# Designing a minibinder against an Agaricomycetes EXPN protein

The target was a non-catalytic module family EXPN protein from Agaricomycetes.

Target sequence: MRLLVQLFALATLFTMTAAQNHTGTLFTFDPGLGACGFTNTSDQSVASVSQTFFSAFPGATENPNDNPICTHTLTITFHNTSVTAQIVDVCPGCPDFNVGLSPSAFTKFAPISQGIVNNVTWVVN

Starting binder: SKLLEKILELMKLLIKLLKKSQDENFTKEDIFESIEEMQEFVENQDFSDQERYGLSKFIQYVKMVKLQEFDEKQ

A model of the two together, with the target as the first chain:
């Protein structure tokens, strides 16, 4: 009895502390005034997430500027390349795990003219 | 209303992009050019800040959708 409870508690603790990897399509977006209330530029390493993901983030409020996700970065990995960007905005209507990067961050993965990179993985830090 | 007239002009730009997308010579560059035209229209009109924000998000969504559709046709 005690060993099974300890193993179950350890397993749940491990899953609670591990960052969740998401898989989705990376797109380039043009920053400006964002959901977090910042105004960003294409030269800054910034990201956008789906409205669903933004609104489901723990502590989300009716005022998007106050959403705790706005103090977080995310890291996107594709093949052997990883990029970290500040979460600043939303993409209304986007699939749940699609993720956007400013041009300066997107170009670490592909030319801007490509515009899209399929099957990236990412995690909120 | 004046807002409606501005929205209809923006929709004409969207329809222009959709018509271009039926051309066998359509390119990703055509998508970027059309999106820039729509963004410039929104910037140059006297929309409110809330209207401008919403329209800019719509234009970004159109950009993502059209780029994804282009890649799927490869």
């Amino acid at each position: 009895m005690r060993l099974l409870v300890q193993l179950f508690a350890l397993a749940t603790l491990f899953t609670m502390t591990a960052a969740q990897n998401h898989t989705g399509t990376l797109f380039t977006f043009d920053p400006g005034l964002g959901a977090c209330g910042f105004t960003n530029t294409s030269d800054q390493s910034v990201a956008s997430v789906s409205q669903t993901f933004f609104s489901a983030f723990p502590g989300a409020t009716e005022n998007p500027n106050d959403n705790p996700i706005c103090t977080h970065t995310l890291t996107i990995t594709f093949h052997n390349t990883s990029v970290t960007a500040q979460i600043v905005d939303v993409c209304p209507g986007c699939p749940d795990f699609n993720v956007g990067l400013s041009p300066s961050a997107f170009t670490k993965f592909a030319p801007i003219s490509q515009g899209i990179v399929n099957n990236v993985t990412w995690v909120v830090n | 209303s004046k807002l409606l007239e501005k929205i209809l002009e923006l929709m004409k730009l969207l329809i222009k992009l959709l018509k271009k997308s039926q051309d066998e010579n359509f390119t990703k560059e055509d998508i970027f050019e059309s999106i820039e035209e729509m963004q410039e229209f929104v910037e140059n009109q006297d929309f409110s800040d809330q209207e401008r924000y919403g329209l800019s998000k719509f234009i970004q969504y159109v950009k993502m959708v059209k780029l994804q559709e282009f890649d799927e046709k490869q």

All structures and binding outcomes here were computed predictions, never measured in an assay.

## Step 1: Met64Phe, Lys66Met

Consider Met64Phe with Lys66Met, which greatly worsened predicted binding. In the parent, the best design so far, Met64 on helix 3 lay against target Phe27 and Cys94, while Lys66 had no regular partner. The variant could not be placed reliably, leaving the cause unclear.

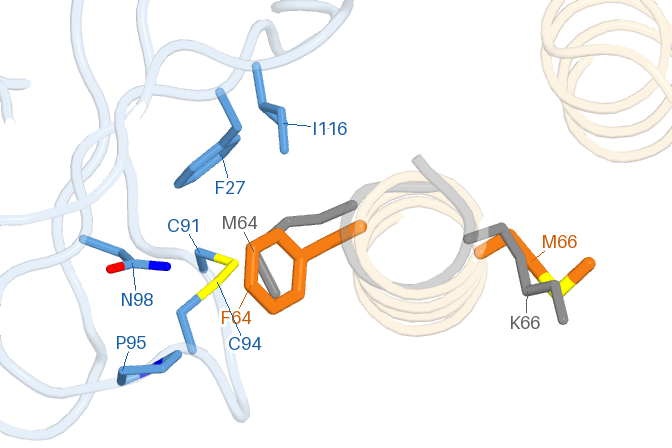
Met64Phe and Lys66Met near target Phe27 and Cys94, with old side chains gray, new ones orange and target residues blue. These views use one predicted model apiece and draw its polar contacts as dashes; the text counts only contacts that most of the models share.

## Step 2: Lys28Arg, Gln60Trp, Leu67Glu

The expected effect of Lys28Arg, Gln60Trp and Leu67Glu on affinity was severely detrimental. Lys28 had hydrogen-bonded to the target's Gln114 backbone, Gln60 to target Asp30, and Leu67 had covered target Gly115 and Ile116. No trustworthy complex emerged. Bulk at 60 or charge on a nonpolar patch could have been responsible.

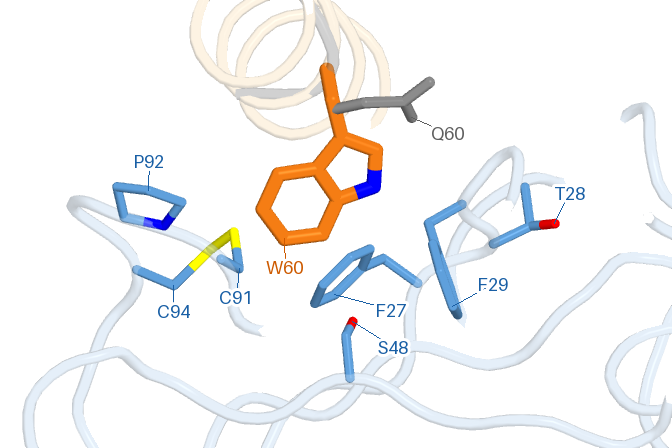
Gln60Trp, overlaid on the parent's pose, near target Phe27, Thr28 and Phe29.

## Step 3: Lys28Arg, Gln39Asp, Gln68Tyr

In our computational screen, Lys28Arg, Gln39Asp and Gln68Tyr were predicted to weaken binding sharply. Gln39 on helix 2 had hydrogen-bonded to target Asp30, which an aspartate might instead repel. With the binding position uncertain, however, no single replacement could be blamed.

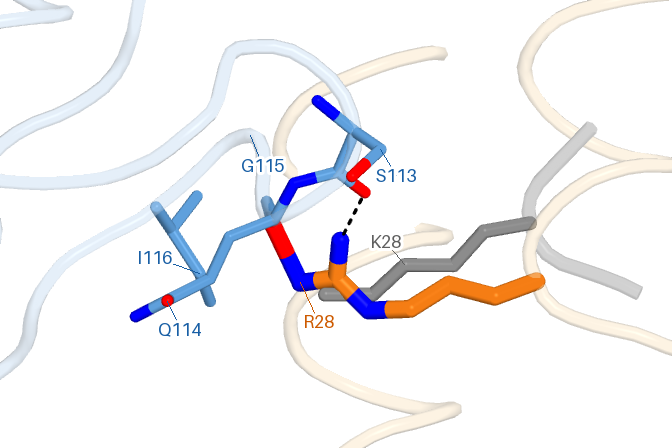
Lys28Arg beside target Ser113, Gln114 and Gly115.

## Step 4: Met11Leu, Gln68Met

When Met11Leu and Gln68Met were applied, modelled binding strengthened. Position 11 on helix 1 stayed out of the interface. Gln68 had only grazed target Thr25, Asn98 and Ile116, whereas Met68 settled against Ile116, as did binder Asp71. A nonpolar side chain plausibly suited that isoleucine better, though it was not tested alone. Both replacements were kept.

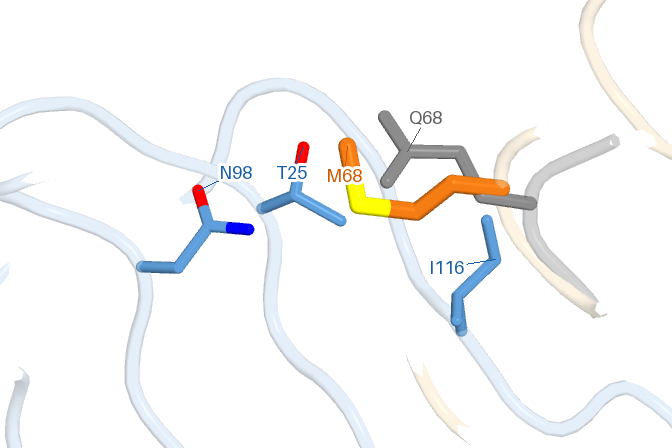
Gln68Met near target Thr25, Asn98 and Ile116.

## Step 5: Phe32Leu, Gln39Ser, Lys63Arg

Phe32Leu, Gln39Ser and Lys63Arg worsened predicted binding. The smaller Leu32 kept target Ser113 but lost Ile112, and Ser39 no longer reached target Asp30. Arg63 traded the salt bridge with Asp30 for a hydrogen bond to the target's Thr28 backbone, and binder Lys28 let go of target Gln114. These losses probably added up, and the parent stayed.

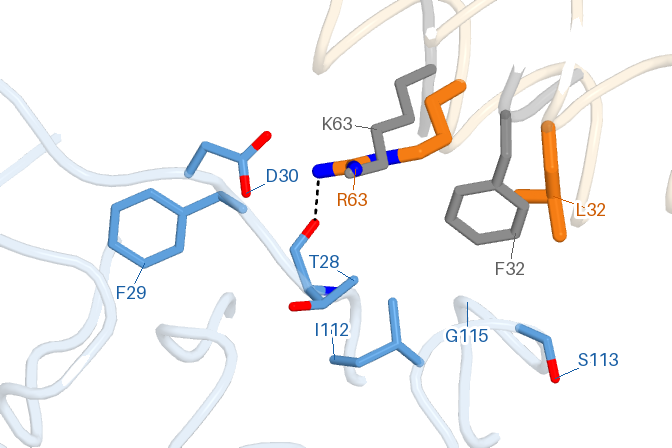
Phe32Leu and Lys63Arg near target Thr28, Asp30, Ile112 and Ser113.

## Step 6: Lys57Gln, Gln60His

For Lys57Gln with Gln60His, the computed effect on affinity was strongly detrimental. Lys57 had formed a salt bridge with target Asp89, and Gln60 had hydrogen-bonded to both the backbone and side chain of target Asp30. Disturbing both polar anchors may explain why no dependable complex was found.

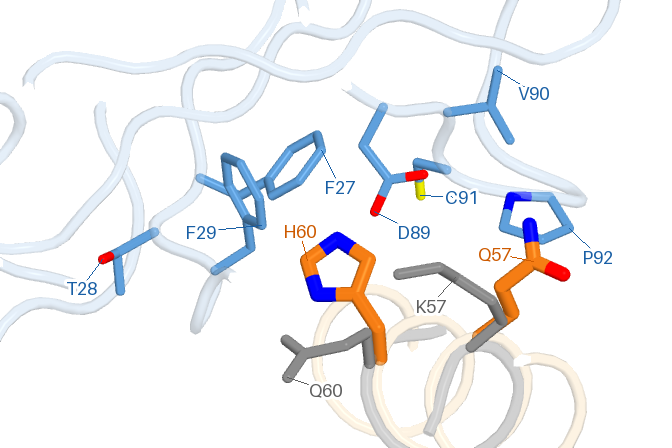
Lys57Gln and Gln60His near target Phe29, Asp89 and Pro92.

## Step 7: Gln60Asn

Gln60Asn was predicted to strengthen binding greatly. The shorter amide gave up the hydrogen bond to target Asp30's side chain but kept the one to its backbone, along with contact to target Phe29. Binder Lys57 gained a hydrogen bond to the target's Leu33 backbone, suggesting that removing a methylene let helix 3 sit more favorably. This became the parent.

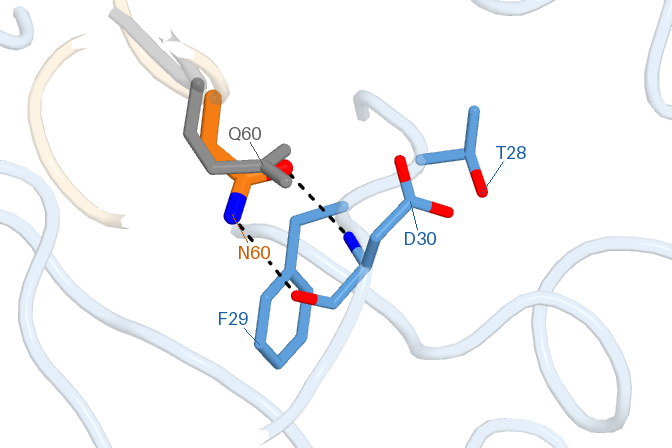
Gln60Asn beside target Thr28, Phe29 and Asp30.

## Step 8: Gln50Glu, Ser56Gln, Lys57Gln

With Gln50Glu, Ser56Gln and Lys57Gln applied, modelled binding weakened greatly. Position 50 remained unengaged, and Gln56 merely brushed target Gly32 and Leu33. Gln57 hydrogen-bonded to the target's Val90 backbone but lost lysine's links to target Leu33, Asp89 and Pro92, the likeliest cause.

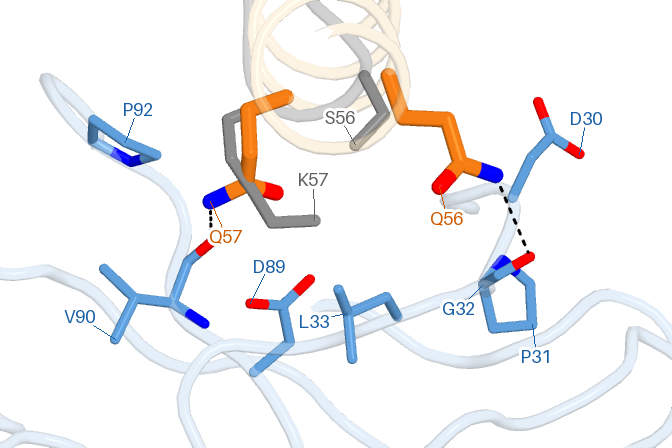
Lys57Gln and Ser56Gln near target Leu33, Asp89 and Val90.

## Step 9: Lys57Gln

Consider Lys57Gln alone, which made predicted binding far worse. Glutamine touched target Pro92 and bonded to the Val90 backbone, but the Asp89 salt bridge and Leu33 backbone bond were gone. Lysine's reach and positive charge therefore seemed central, and this replacement was enough to account for step 8.

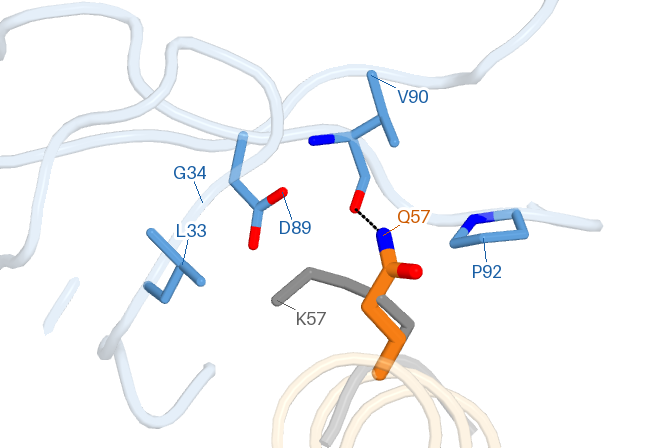
Lys57Gln among target Leu33, Asp89, Val90 and Pro92.

## Step 10: Lys57Gln, Met64Tyr

The expected effect of Lys57Gln and Met64Tyr on affinity was heavily detrimental. Tyr64 kept methionine's partners, target Phe27 and Cys94, and added Cys91 and a hydrogen bond to Asn98. Yet Gln57 only skimmed the target, and binder Asn60 left target Phe29. The ring evidently did not make up for the missing lysine.

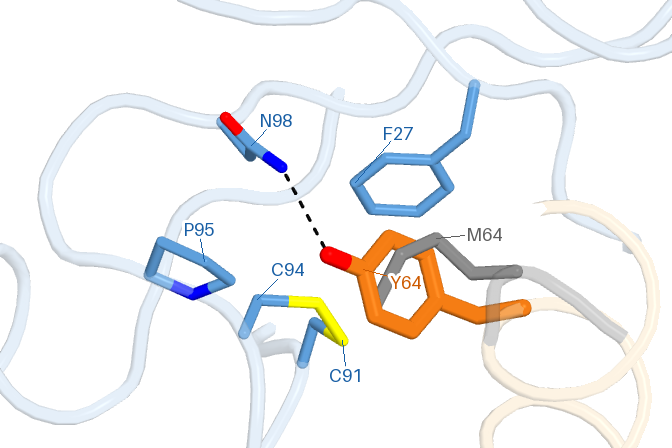
Met64Tyr near target Phe27, Cys94 and Asn98.

## Step 11: Met64Tyr

In the screen, Met64Tyr alone was predicted to weaken binding. Tyrosine again added target Cys91 and Asn98, but binder Lys57 lost contact with target Pro92. The rigid ring may have shifted helix 3 in this parent, so extra contacts did not guarantee a better fit.

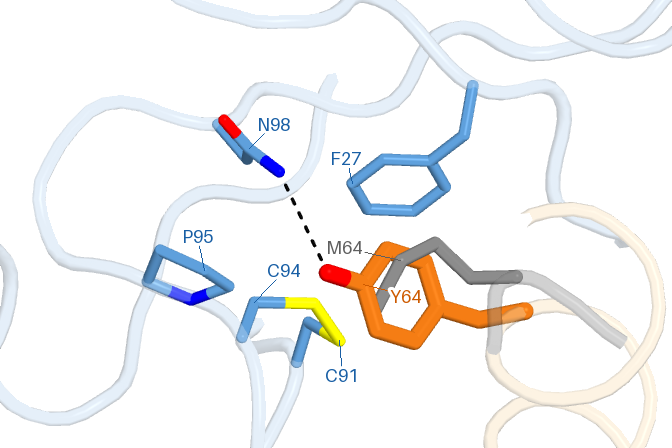
Met64Tyr among target Phe27, Cys91, Cys94 and Asn98.

## Step 12: Tyr53His, Lys57Trp, Tyr61Asn

When Tyr53His, Lys57Trp and Tyr61Asn were applied, computed binding fell steeply. Trp57 spread across the target from Phe27 to Pro92 and hydrogen-bonded to Asp89, but could form no salt bridge. His53 exchanged tyrosine's cover of target Leu33, Gly34 and Ala35 for a backbone bond, and Asn61 scarcely reached target Gly93 and Cys94. Helix 2 also lost contacts, so the damage was probably shared.

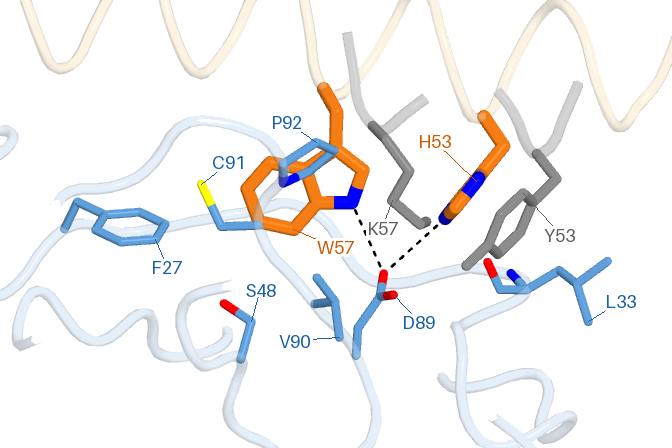
Lys57Trp and Tyr53His near target Leu33, Asp89 and Pro92.

## Step 13: Asp49Ile

Asp49Ile left predicted binding about the same. Asp49 had no lasting partner in the parent, and isoleucine only brushed target Leu33, probably too peripheral a contact to matter. It was not kept.

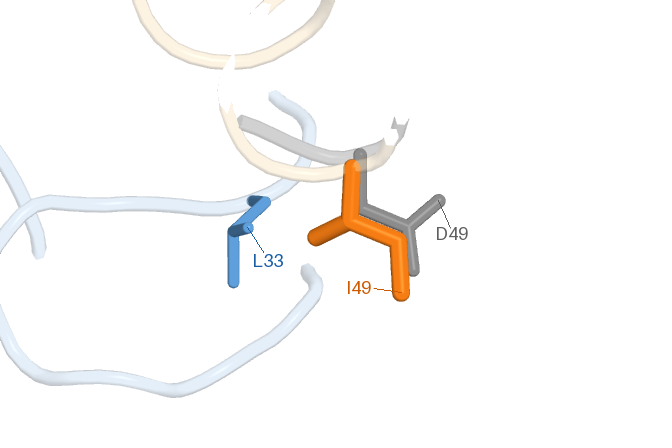
Asp49Ile beside target Leu33.

## Step 14: Ser56Gln, Met64Tyr

The modelled effect of Ser56Gln and Met64Tyr on affinity was strongly detrimental. Gln56 gained little at target Gly32 and Leu33, while Tyr64 made the same contacts as in step 11. Binder Lys57 lost close packing with target Asp89 and Pro92, and Asn60 with target Phe29, suggesting that the two larger residues together unseated helix 3.

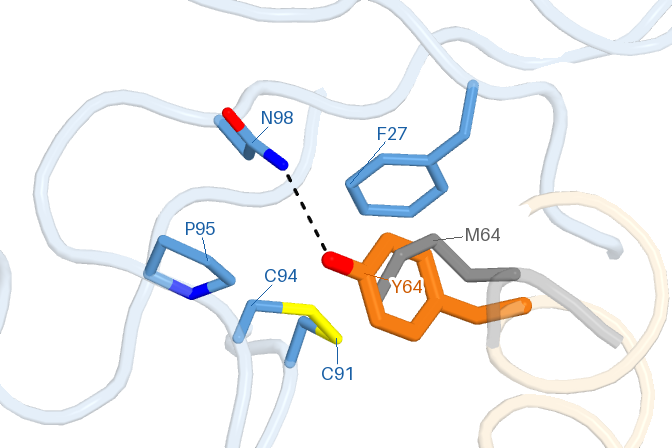
Met64Tyr beside target Phe27, Cys91 and Asn98.

## Step 15: Glu24Pro, Gln39Asn, Met64Tyr

Glu24Pro, Gln39Asn and Met64Tyr together were predicted to strengthen binding. Pro24 lay in a binder loop without touching the target, and Asn39 preserved the hydrogen bond to target Asp30. Tyr64 met target Phe27, Cys94 and Asn98, this time without Cys91, and binder Lys57 kept all its contacts.

Since Tyr64 alone had been unfavorable, a stiffer loop or the shorter amide at 39 may have helped accommodate it, though their roles were not separated. All three replacements were carried forward.

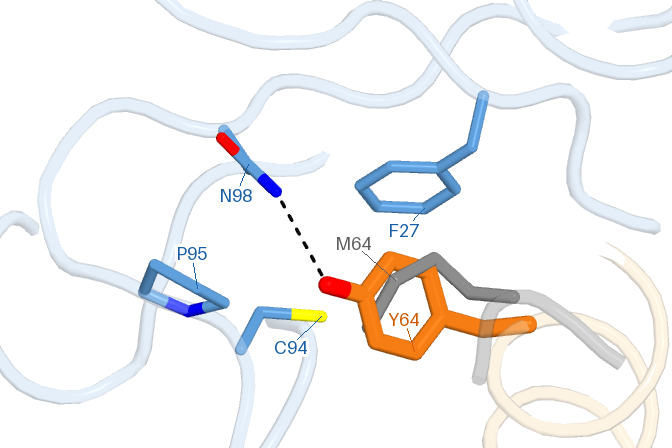
Met64Tyr near target Phe27, Cys94, Pro95 and Asn98.

## Step 16: Gln50Glu, Lys57Gln, Asn60His

With Gln50Glu, Lys57Gln and Asn60His applied, expected binding weakened greatly. Glu50 made no regular contact. Gln57 hydrogen-bonded to target Asp89, apparently a poor substitute for a salt bridge. His60 lay against target Phe27, Phe29, Cys91 and Pro92 but lost asparagine's bond to the Asp30 backbone.

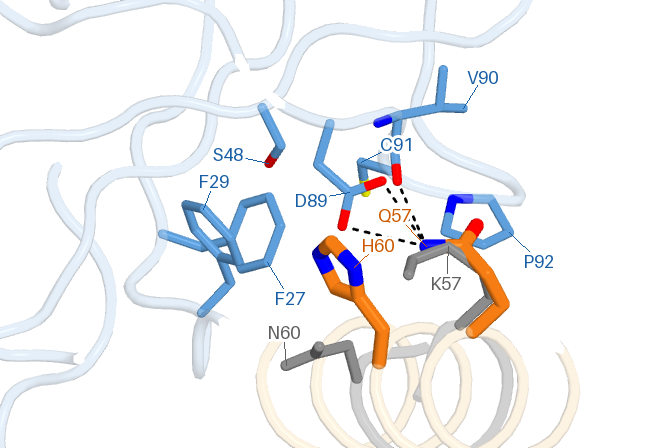
Asn60His and Lys57Gln near target Phe27, Phe29 and Asp89.

## Step 17: Lys57Gln, Asn60His

Consider Lys57Gln with Asn60His, which left predicted binding far worse. The variant had no reliable placement, so its contacts could not be read. Replacing the parent's partners for target Asp89 and the Asp30 backbone was unfavorable even without Glu50, though histidine's own share remained unknown.

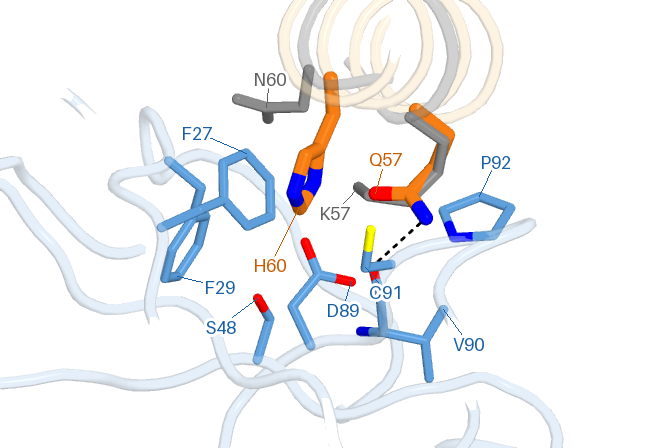
Lys57Gln and Asn60His near target Phe29, Asp89 and Pro92.

## The final design

The best design came from step 15 and carried Met11Leu, Glu24Pro, Gln39Asn, Gln60Asn, Met64Tyr and Gln68Met. It had a confidently modelled interface and was predicted to bind far better than the start.

Final binder: SKLLEKILELLKLLIKLLKKSQDPNFTKEDIFESIEEMNEFVENQDFSDQERYGLSKFINYVKYVKLMEFDEKQ

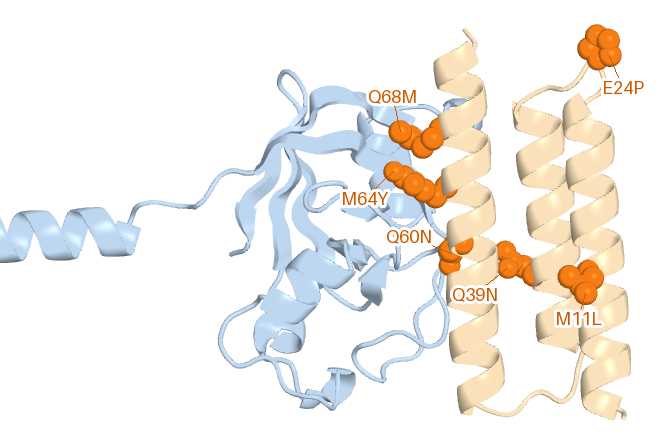
The final complex, with the target pale blue, the binder pale orange and side chains changed from the start as orange spheres.

## What the predictions favored

Helix 3 carried most of the interface. The clearest preferences were a long, positively charged lysine at binder position 57, pairing with target Asp89, and a short amide, Asn60, bonding to the target's Asp30 backbone. Binder Asn39 and Lys63 gave Asp30 a hydrogen-bond donor and a countercharge.

Around these, the predictions favored aromatic Tyr53 and Tyr61 over the target's Leu33 and Gly93 loops, and nonpolar Leu67 and Met68 against target Ile116. On helix 2, Phe32 covered target Ile112 and Ser113, and Lys28 held the Gln114 backbone. Most of these positions were changed only in combination, so the evidence was weaker. Tyr64 suited target Phe27, Cys94 and Asn98, but was favored only alongside Pro24 and Asn39.

The predictions argued most firmly against removing the charge at 57. They also disfavored combinations with rings at 60, acids at 39 or 67, or glutamine at 56. Added contacts were generally a poor trade when they disturbed the anchors at 57 and 60.